The starting design was an antibody Fv directed at a tail protein from an unclassified Caudoviricetes phage.

Target: METKVKFVEMMSRLLDTDNIYYEMIPEDNKIFPAFAYIFDDQQSTNEIKGSPQNQLILVSFDIATKSVDDLDAIQCKLLSLSGKRNRWFQLVQVVSQADGGTNIETQGDIVTALASITLYS

Starting design: VH: QVQLQESGPGLVKPSETLSLTCTVSGGSDGYAFYSWVRQPPGKGLEWIGYIDDSGLAVYNPSLKSRLTISVDMSKSQFSLTLSSATAADTAVYYCARGGLLDGVWVLDYWGQGTLVTVSS VL: DIVMTQSPLSLPVTPGEPASISCRSSQSLLDDDDDNLLAWYLQKPGQSPQLLIYLASKRDSGVPDRFSGSGSGTDFTLKISRVEAEDVGVYYCMQKLEPPLTFGQGTRLEIK

Folding the sequences together gives this model.
Amino acid sequence: METKVKFVEMMSRLLDTDNIYYEMIPEDNKIFPAFAYIFDDQQSTNEIKGSPQNQLILVSFDIATKSVDDLDAIQCKLLSLSGKRNRWFQLVQVVSQADGGTNIETQGDIVTALASITLYS
Amino acid sequence: QVQLQESGPGLVKPSETLSLTCTVSGGSDGYAFYSWVRQPPGKGLEWIGYIDDSGLAVYNPSLKSRLTISVDMSKSQFSLTLSSATAADTAVYYCARGGLLDGVWVLDYWGQGTLVTVSS
Amino acid sequence: DIVMTQSPLSLPVTPGEPASISCRSSQSLLDDDDDNLLAWYLQKPGQSPQLLIYLASKRDSGVPDRFSGSGSGTDFTLKISRVEAEDVGVYYCMQKLEPPLTFGQGTRLEIK
């Protein structure tokens, strides 16, 4: 099974939601939490003689919630992925998490963050 | 709710390219990918391949050399082309959506199917 | 390729009685989360396939509870506790552990 599809399944299970979008969360989205991901293409290198190419995939993972407490809970779940290995991923690393801004009262209380996730497959 | 509709020529001559389009309407938000499955008359189901919103495609190896699946998100359409058609490609062709259910994908919505006959 | 083998291929059933369909895979369908990546579909006459069971045992929304799935690893069963006339059609198991996605040959359920 393609590694990218398995990433989305893993995130859906971890976060207990199907509200995950490619590239950006729709502007008319009303359901929270909501997430978006994008896979950055990475150049593969053959650093091991006689082995298949190693693949490094960088994922930008956007988070939108209605509260800081929910954001904190989500960020803890994401950190629990660091060091994960299975048949689909040789290693998963959560590289960084940074808070975004909040929309103030005229637009609702949306709390955002960005996570950088590295997949070795 | 999500509806899928296959369209394309019902008759294709041998050695020509079979081309189909699936139009998706009434969709909900969220992750999805789109699959083609075919069924020769009186026979079972054969998976052709799938493509997601990013344009990532995975093909059945038995068809890969002749097969292209593409997506046009601006039109909510995805397409199948199968070159060098033979009589063995005669089948009902379905498009189906792969959506998430309990954190795993499933083919949960199917089009009604369109028969493509490869004949002189 | 993972080969999916169904039995029986033809299943005549008296209305109101139970039915059972077997599906075996050439290799285990367990993933790393111990989920069995197997689905069951029903194709009623003249219709496209519809999802019945996913993850070997979970019913899709709107599927009557007379349908149940069980099994693990390589051996799976779909049961219908009381067959109704609307259950007529061809039942397929499908594995989604790895591409190419593969279906069983189908089991034709008919009312006798």

Binder residues are prefixed VH or VL, and numbering is sequential along each chain. All structures and binding outcomes were computed, and none was measured.

On the target's N-terminal helix, VL D31, D33 and D35 formed salt bridges with R13, and VL K96 with E9. The backbones of VH G103 and W105 hydrogen-bonded to R13 and E9, respectively. VH CDR-H1 and CDR-H2 reached the neighbouring strands, while VL D32 met the loop at target N86 and R87. This design was the initial reference, the best so far against which each variant was compared.

## Variant 1

VH G103->E with VH V104->Y was predicted to be very harmful to binding. VH G103 had bonded to target R13 through its backbone, while VH V104 grazed E9 and R13. The variant could not be placed reliably, perhaps because larger side chains crowded the helix.

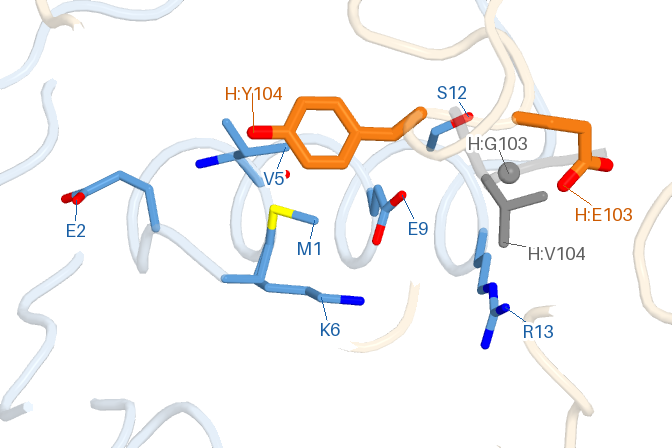
VH G103->E and V104->Y laid onto the reference pose near target E9 and R13, with old side chains gray, new ones orange and target residues blue. The close-ups each come from a single predicted structure, whose polar contacts are dashed; the discussion ignores those that don't recur across predictions.

## Variant 2

With VH G30->V and VH S54->Y, predicted binding strength shrank. VH G30 had skimmed target D18, I20 and Y21, and VH S54 had rested on Y22. Both substitutions added bulk beside the strand, possibly too much, and the binding geometry became uncertain.

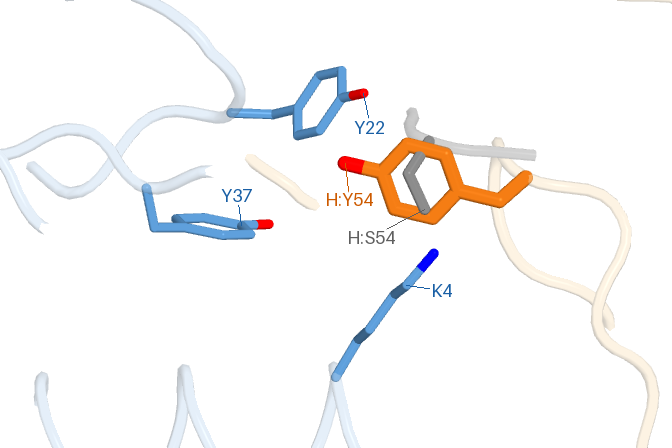
VH S54->Y near target K4, Y22 and Y37.

## Variant 3

VH G30->A with VH L56->V was predicted to make a better binder. The alanine methyl turned a glancing contact with target Y21 into packing, and valine met target M1 as well as K4. VL D33 also gained packing against R13. Small nonpolar groups apparently fitted these sites, and both substitutions entered the reference.

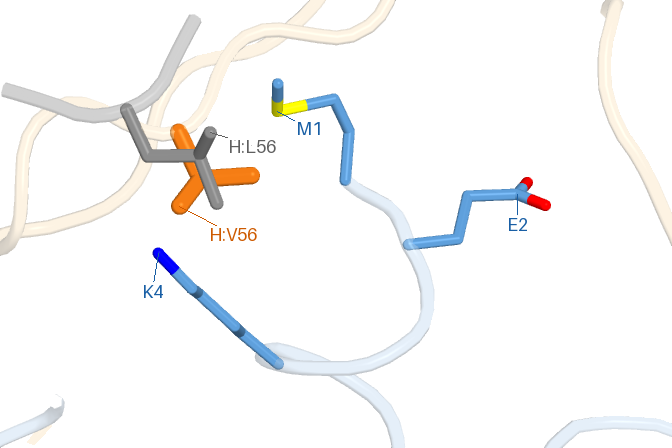
VH L56->V near target M1, E2 and K4.

## Variant 4

VH V56->I with VH G103->S was scored as probably a much worse binder. VH V56 had lain against target M1 and K4, and VH G103 had bonded to R13. Each side chain grew only slightly, yet no dependable pose emerged. Glycine may permit a backbone shape that other residues disfavor.

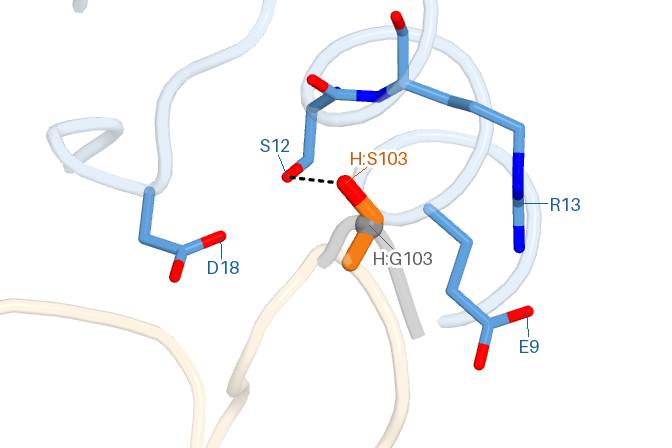
VH G103->S near target E9, S12 and R13.

## Variant 5

Following VH S54->G and VH L100->F, the Fv was expected to bind far less tightly. The first removed a side chain from target Y22, and the second replaced a leucine against E9 and S12 with a rigid ring. Either could explain the unresolved placement.

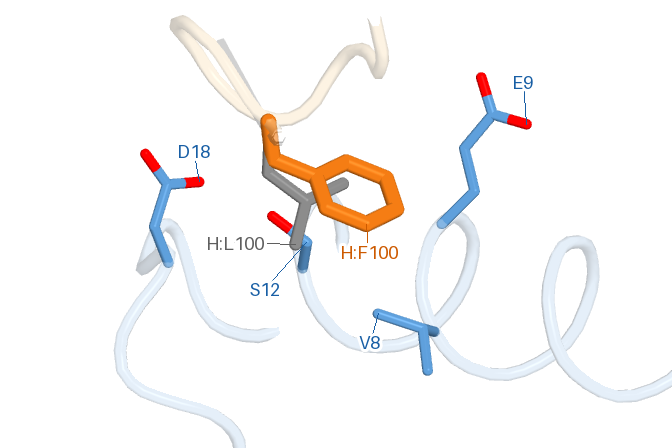
VH L100->F near target V8, E9, S12 and D18.

## Variant 6

With VH L100->S and VL D35->E, the modelled interaction lost much of its strength, and no pose was trustworthy. Serine offered less surface than leucine for covering target E9 and S12. Glutamate kept the charge that had paired with R13, but its extra length may have misplaced it.

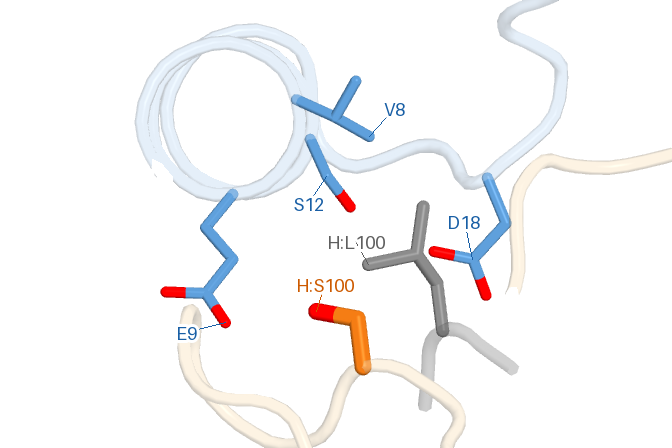
VH L100->S near target V8, E9, S12 and D18.

## Variant 7

VH D29->G with VH G103->Q was computed to be highly detrimental. The aspartate had contacted target Y21 and the glycine R13, but the new contacts could not be established. Glutamine thus joined glutamate and serine in faring badly at VH 103, although each had a partner substitution.

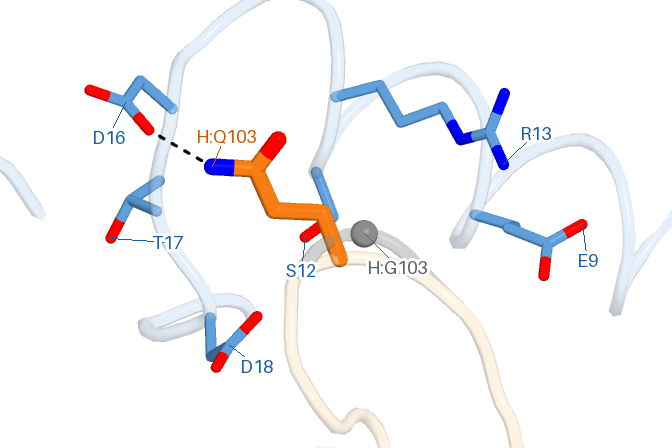
VH G103->Q near target S12, R13 and D18.

## Variant 8

For VH D29->Q with VL P99->D, predicted binding fell sharply. VH D29 had leaned on target Y21 and VL P99 on E2. The pose was indeterminate, but losing proline's rigidity and placing an acid near E2 were plausible liabilities.

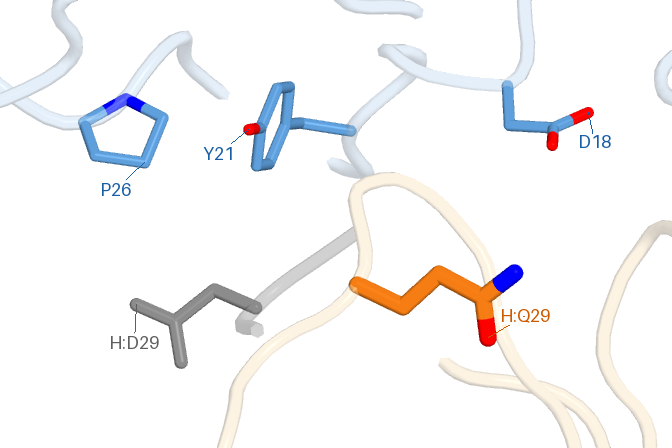
VH D29->Q laid onto the reference pose near target D18, Y21 and P26.

## Variant 9

VH Y50->S with VH S54->N was predicted to leave a far poorer binder, and it found no settled position. VH Y50 had only brushed target E2, though its ring may have supported nearby loops. Asparagine may also have fitted against target Y22 less well than serine.

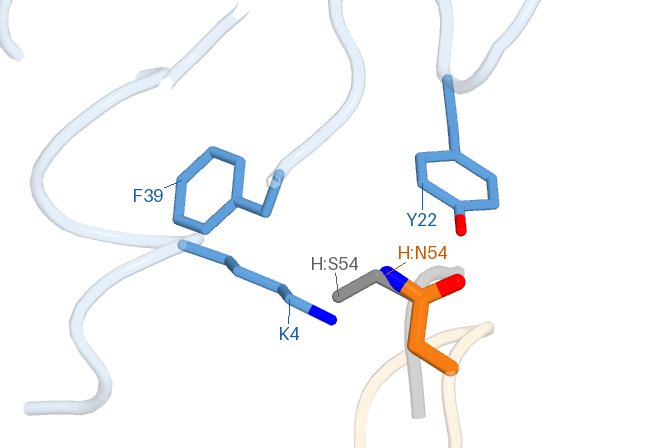
VH S54->N near target K4, Y22 and F39.

## Variant 10

VH V58->S with VL D33->F was assessed as probably much weaker in binding. Serine replaced a valine lying against target E2, and phenylalanine removed a carboxylate paired with R13. Losing that salt bridge may have contributed to the ill-defined complex.

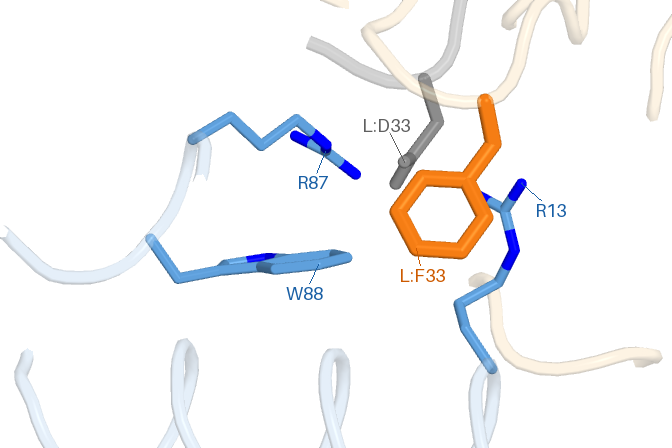
VL D33->F near target R13, R87 and W88.

## Variant 11

After VH A30->F and VL D31->N, much looser binding was expected. A large ring replaced the methyl against target Y21, and a neutral amide replaced another salt-bridge partner of R13. Without a credible pose, crowding and charge loss could not be separated.

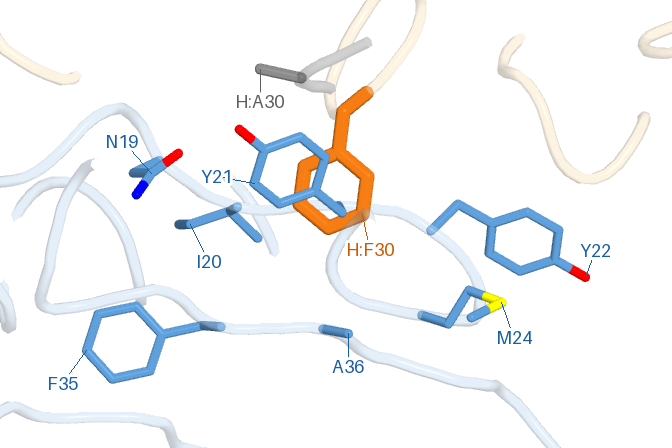
VH A30->F laid onto the reference pose near target I20, Y21 and Y22.

## Variant 12

With VH A30->T and VH Y31->Q, the predicted interaction lost strength. Threonine still met target Y21. Glutamine touched and hydrogen-bonded to target Y37, but lacked tyrosine's packing on V8 and its backbone bond to I20. New contacts from VH W105 to target V5 and V8 apparently did not compensate.

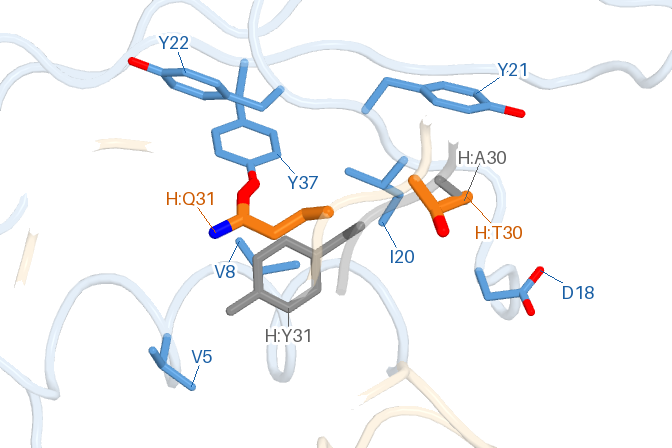
VH Y31->Q and A30->T near target V8, I20, Y21 and Y37.

## Variant 13

VH D52->S with VL D32->Q was predicted to harm binding severely. VH D52 had been marginal at target V5, whereas VL D32 had contacted N86 and bonded to the R87 backbone. The longer, neutral glutamine may not have preserved that bond, but the model was too uncertain to tell.

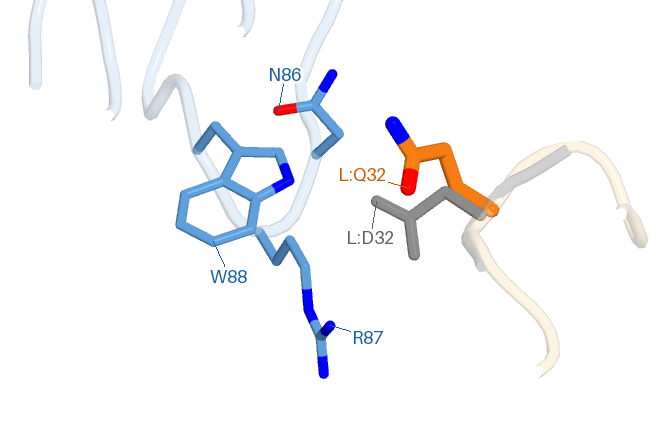
VL D32->Q laid onto the reference pose near target N86, R87 and W88.

## Variant 14

For VH D29->R with VL L97->Y, computed binding strength grew. Arginine kept only a faint contact with target Y21. Leucine had scarcely reached target R87 and W88, whereas tyrosine lay against R87 and hydrogen-bonded to it through both backbone and side chain. A polar aromatic ring suits arginine, which may explain the gain. Both substitutions were carried forward.

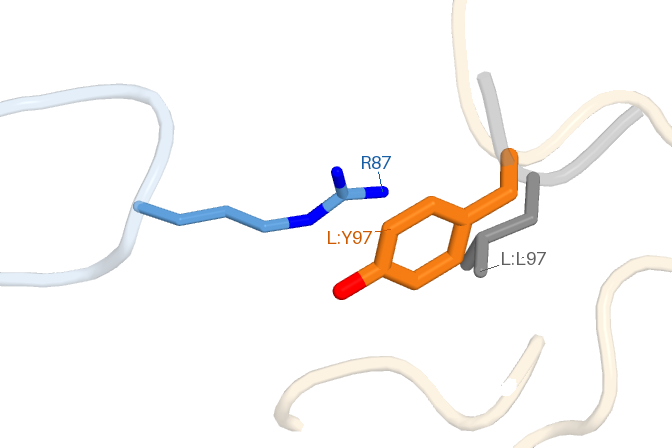
VL L97->Y beside target R87.

## Variant 15

VL D33->F with VL P99->T was predicted to give a far poorer binder, with no reliable placement. It removed a salt bridge to target R13 and the proline against E2. Both positions had also changed in earlier unfavorable variants, so neither could be singled out.

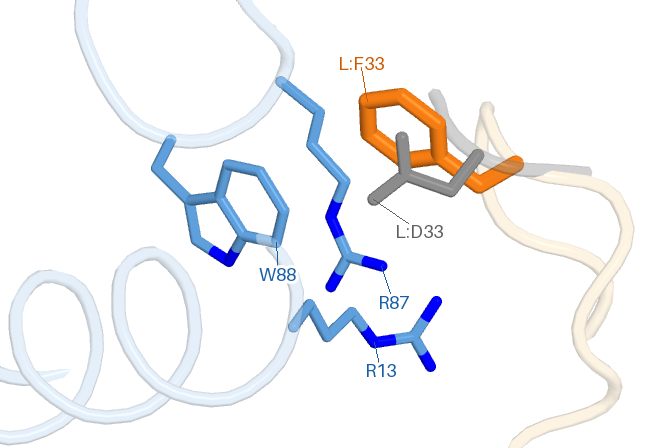
VL D33->F near target R13, R87 and W88.

## Variant 16

VH R29->L with VH Y31->W was scored as probably a worse binder. Leucine packed against target Y21 and P26. Tryptophan kept tyrosine's contacts, reached V5 and hydrogen-bonded to Y37. However, VL D31 lost its salt bridge and VL D33 its packing with R13. These distant losses may have outweighed both the local gains and the relief of a like-charge approach between VL K96 and target K6.

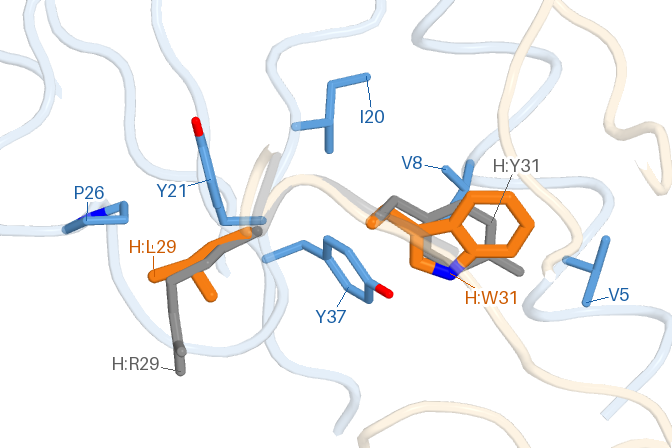
VH Y31->W and R29->L near target V5, Y21, P26 and Y37.

## Variant 17

Following VH G55->R and VH A57->I, the Fv was expected to bind far more tightly. Neither new residue contacted the target steadily, and alanine's slight touch on M1 disappeared. Their neighbours gained instead: VH S54 hydrogen-bonded to target Y37 and packed against F39, and VH V56 reached V5. The pair may have repositioned CDR-H2, and both were retained.

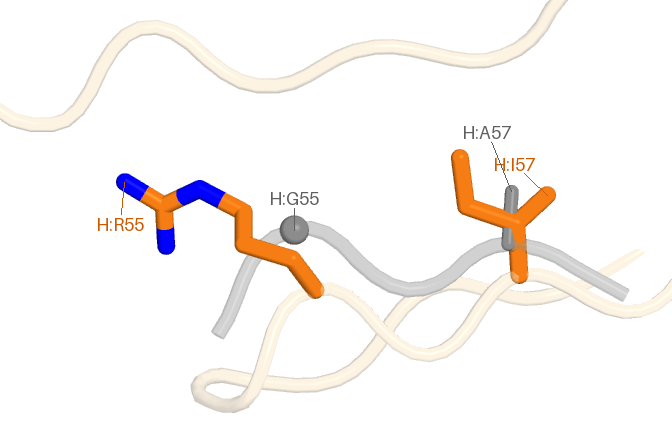
VH A57->I and G55->R, with no target residue close enough to be drawn.

## Resulting design

Variant 17 was the best overall, with a confidently modelled interface and far better predicted binding than the start. It carried VH D29->R, G30->A, G55->R, L56->V and A57->I, plus VL L97->Y. In this model, VH R29 also formed a salt bridge with target D28.

Final design: VH: QVQLQESGPGLVKPSETLSLTCTVSGGSRAYAFYSWVRQPPGKGLEWIGYIDDSRVIVYNPSLKSRLTISVDMSKSQFSLTLSSATAADTAVYYCARGGLLDGVWVLDYWGQGTLVTVSS VL: DIVMTQSPLSLPVTPGEPASISCRSSQSLLDDDDDNLLAWYLQKPGQSPQLLIYLASKRDSGVPDRFSGSGSGTDFTLKISRVEAEDVGVYYCMQKYEPPLTFGQGTRLEIK

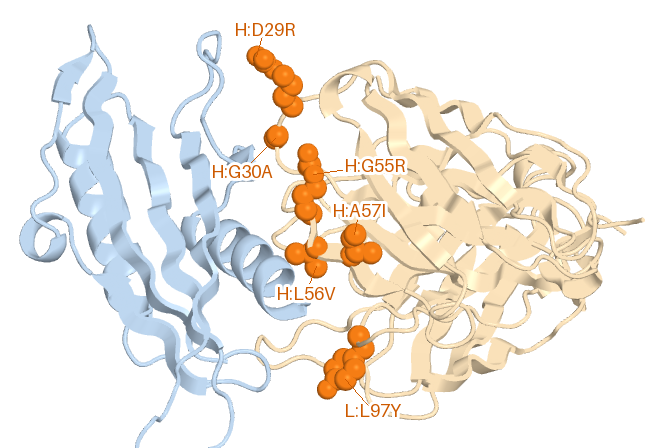
The whole final complex, with the target pale blue, the binder pale orange and side chains differing from the start as orange spheres.

## Preferences of the target

Because substitutions came in pairs, single-position preferences remained inferences. At the helix, the predictions favored aspartates at VL 31, 33 and 35 around target R13, with glycine at VH 103 and leucine at VH 100. VL K96 and VH W105, never varied, held target E9. At the helix's start, they favored VH V56 and VL P99.

Along the strands, the predictions favored a small alanine at VH 30, tyrosine at VH 31 and serine at VH 54, with VH R55 and I57 apparently helping indirectly. At the target R87 loop, they favored hydrogen bonding from VL D32 and Y97. They argued against adding a side chain at VH 103, enlarging VH A30, resizing VH S54 or L100, or trading the charged contacts at target R13 for more packing elsewhere.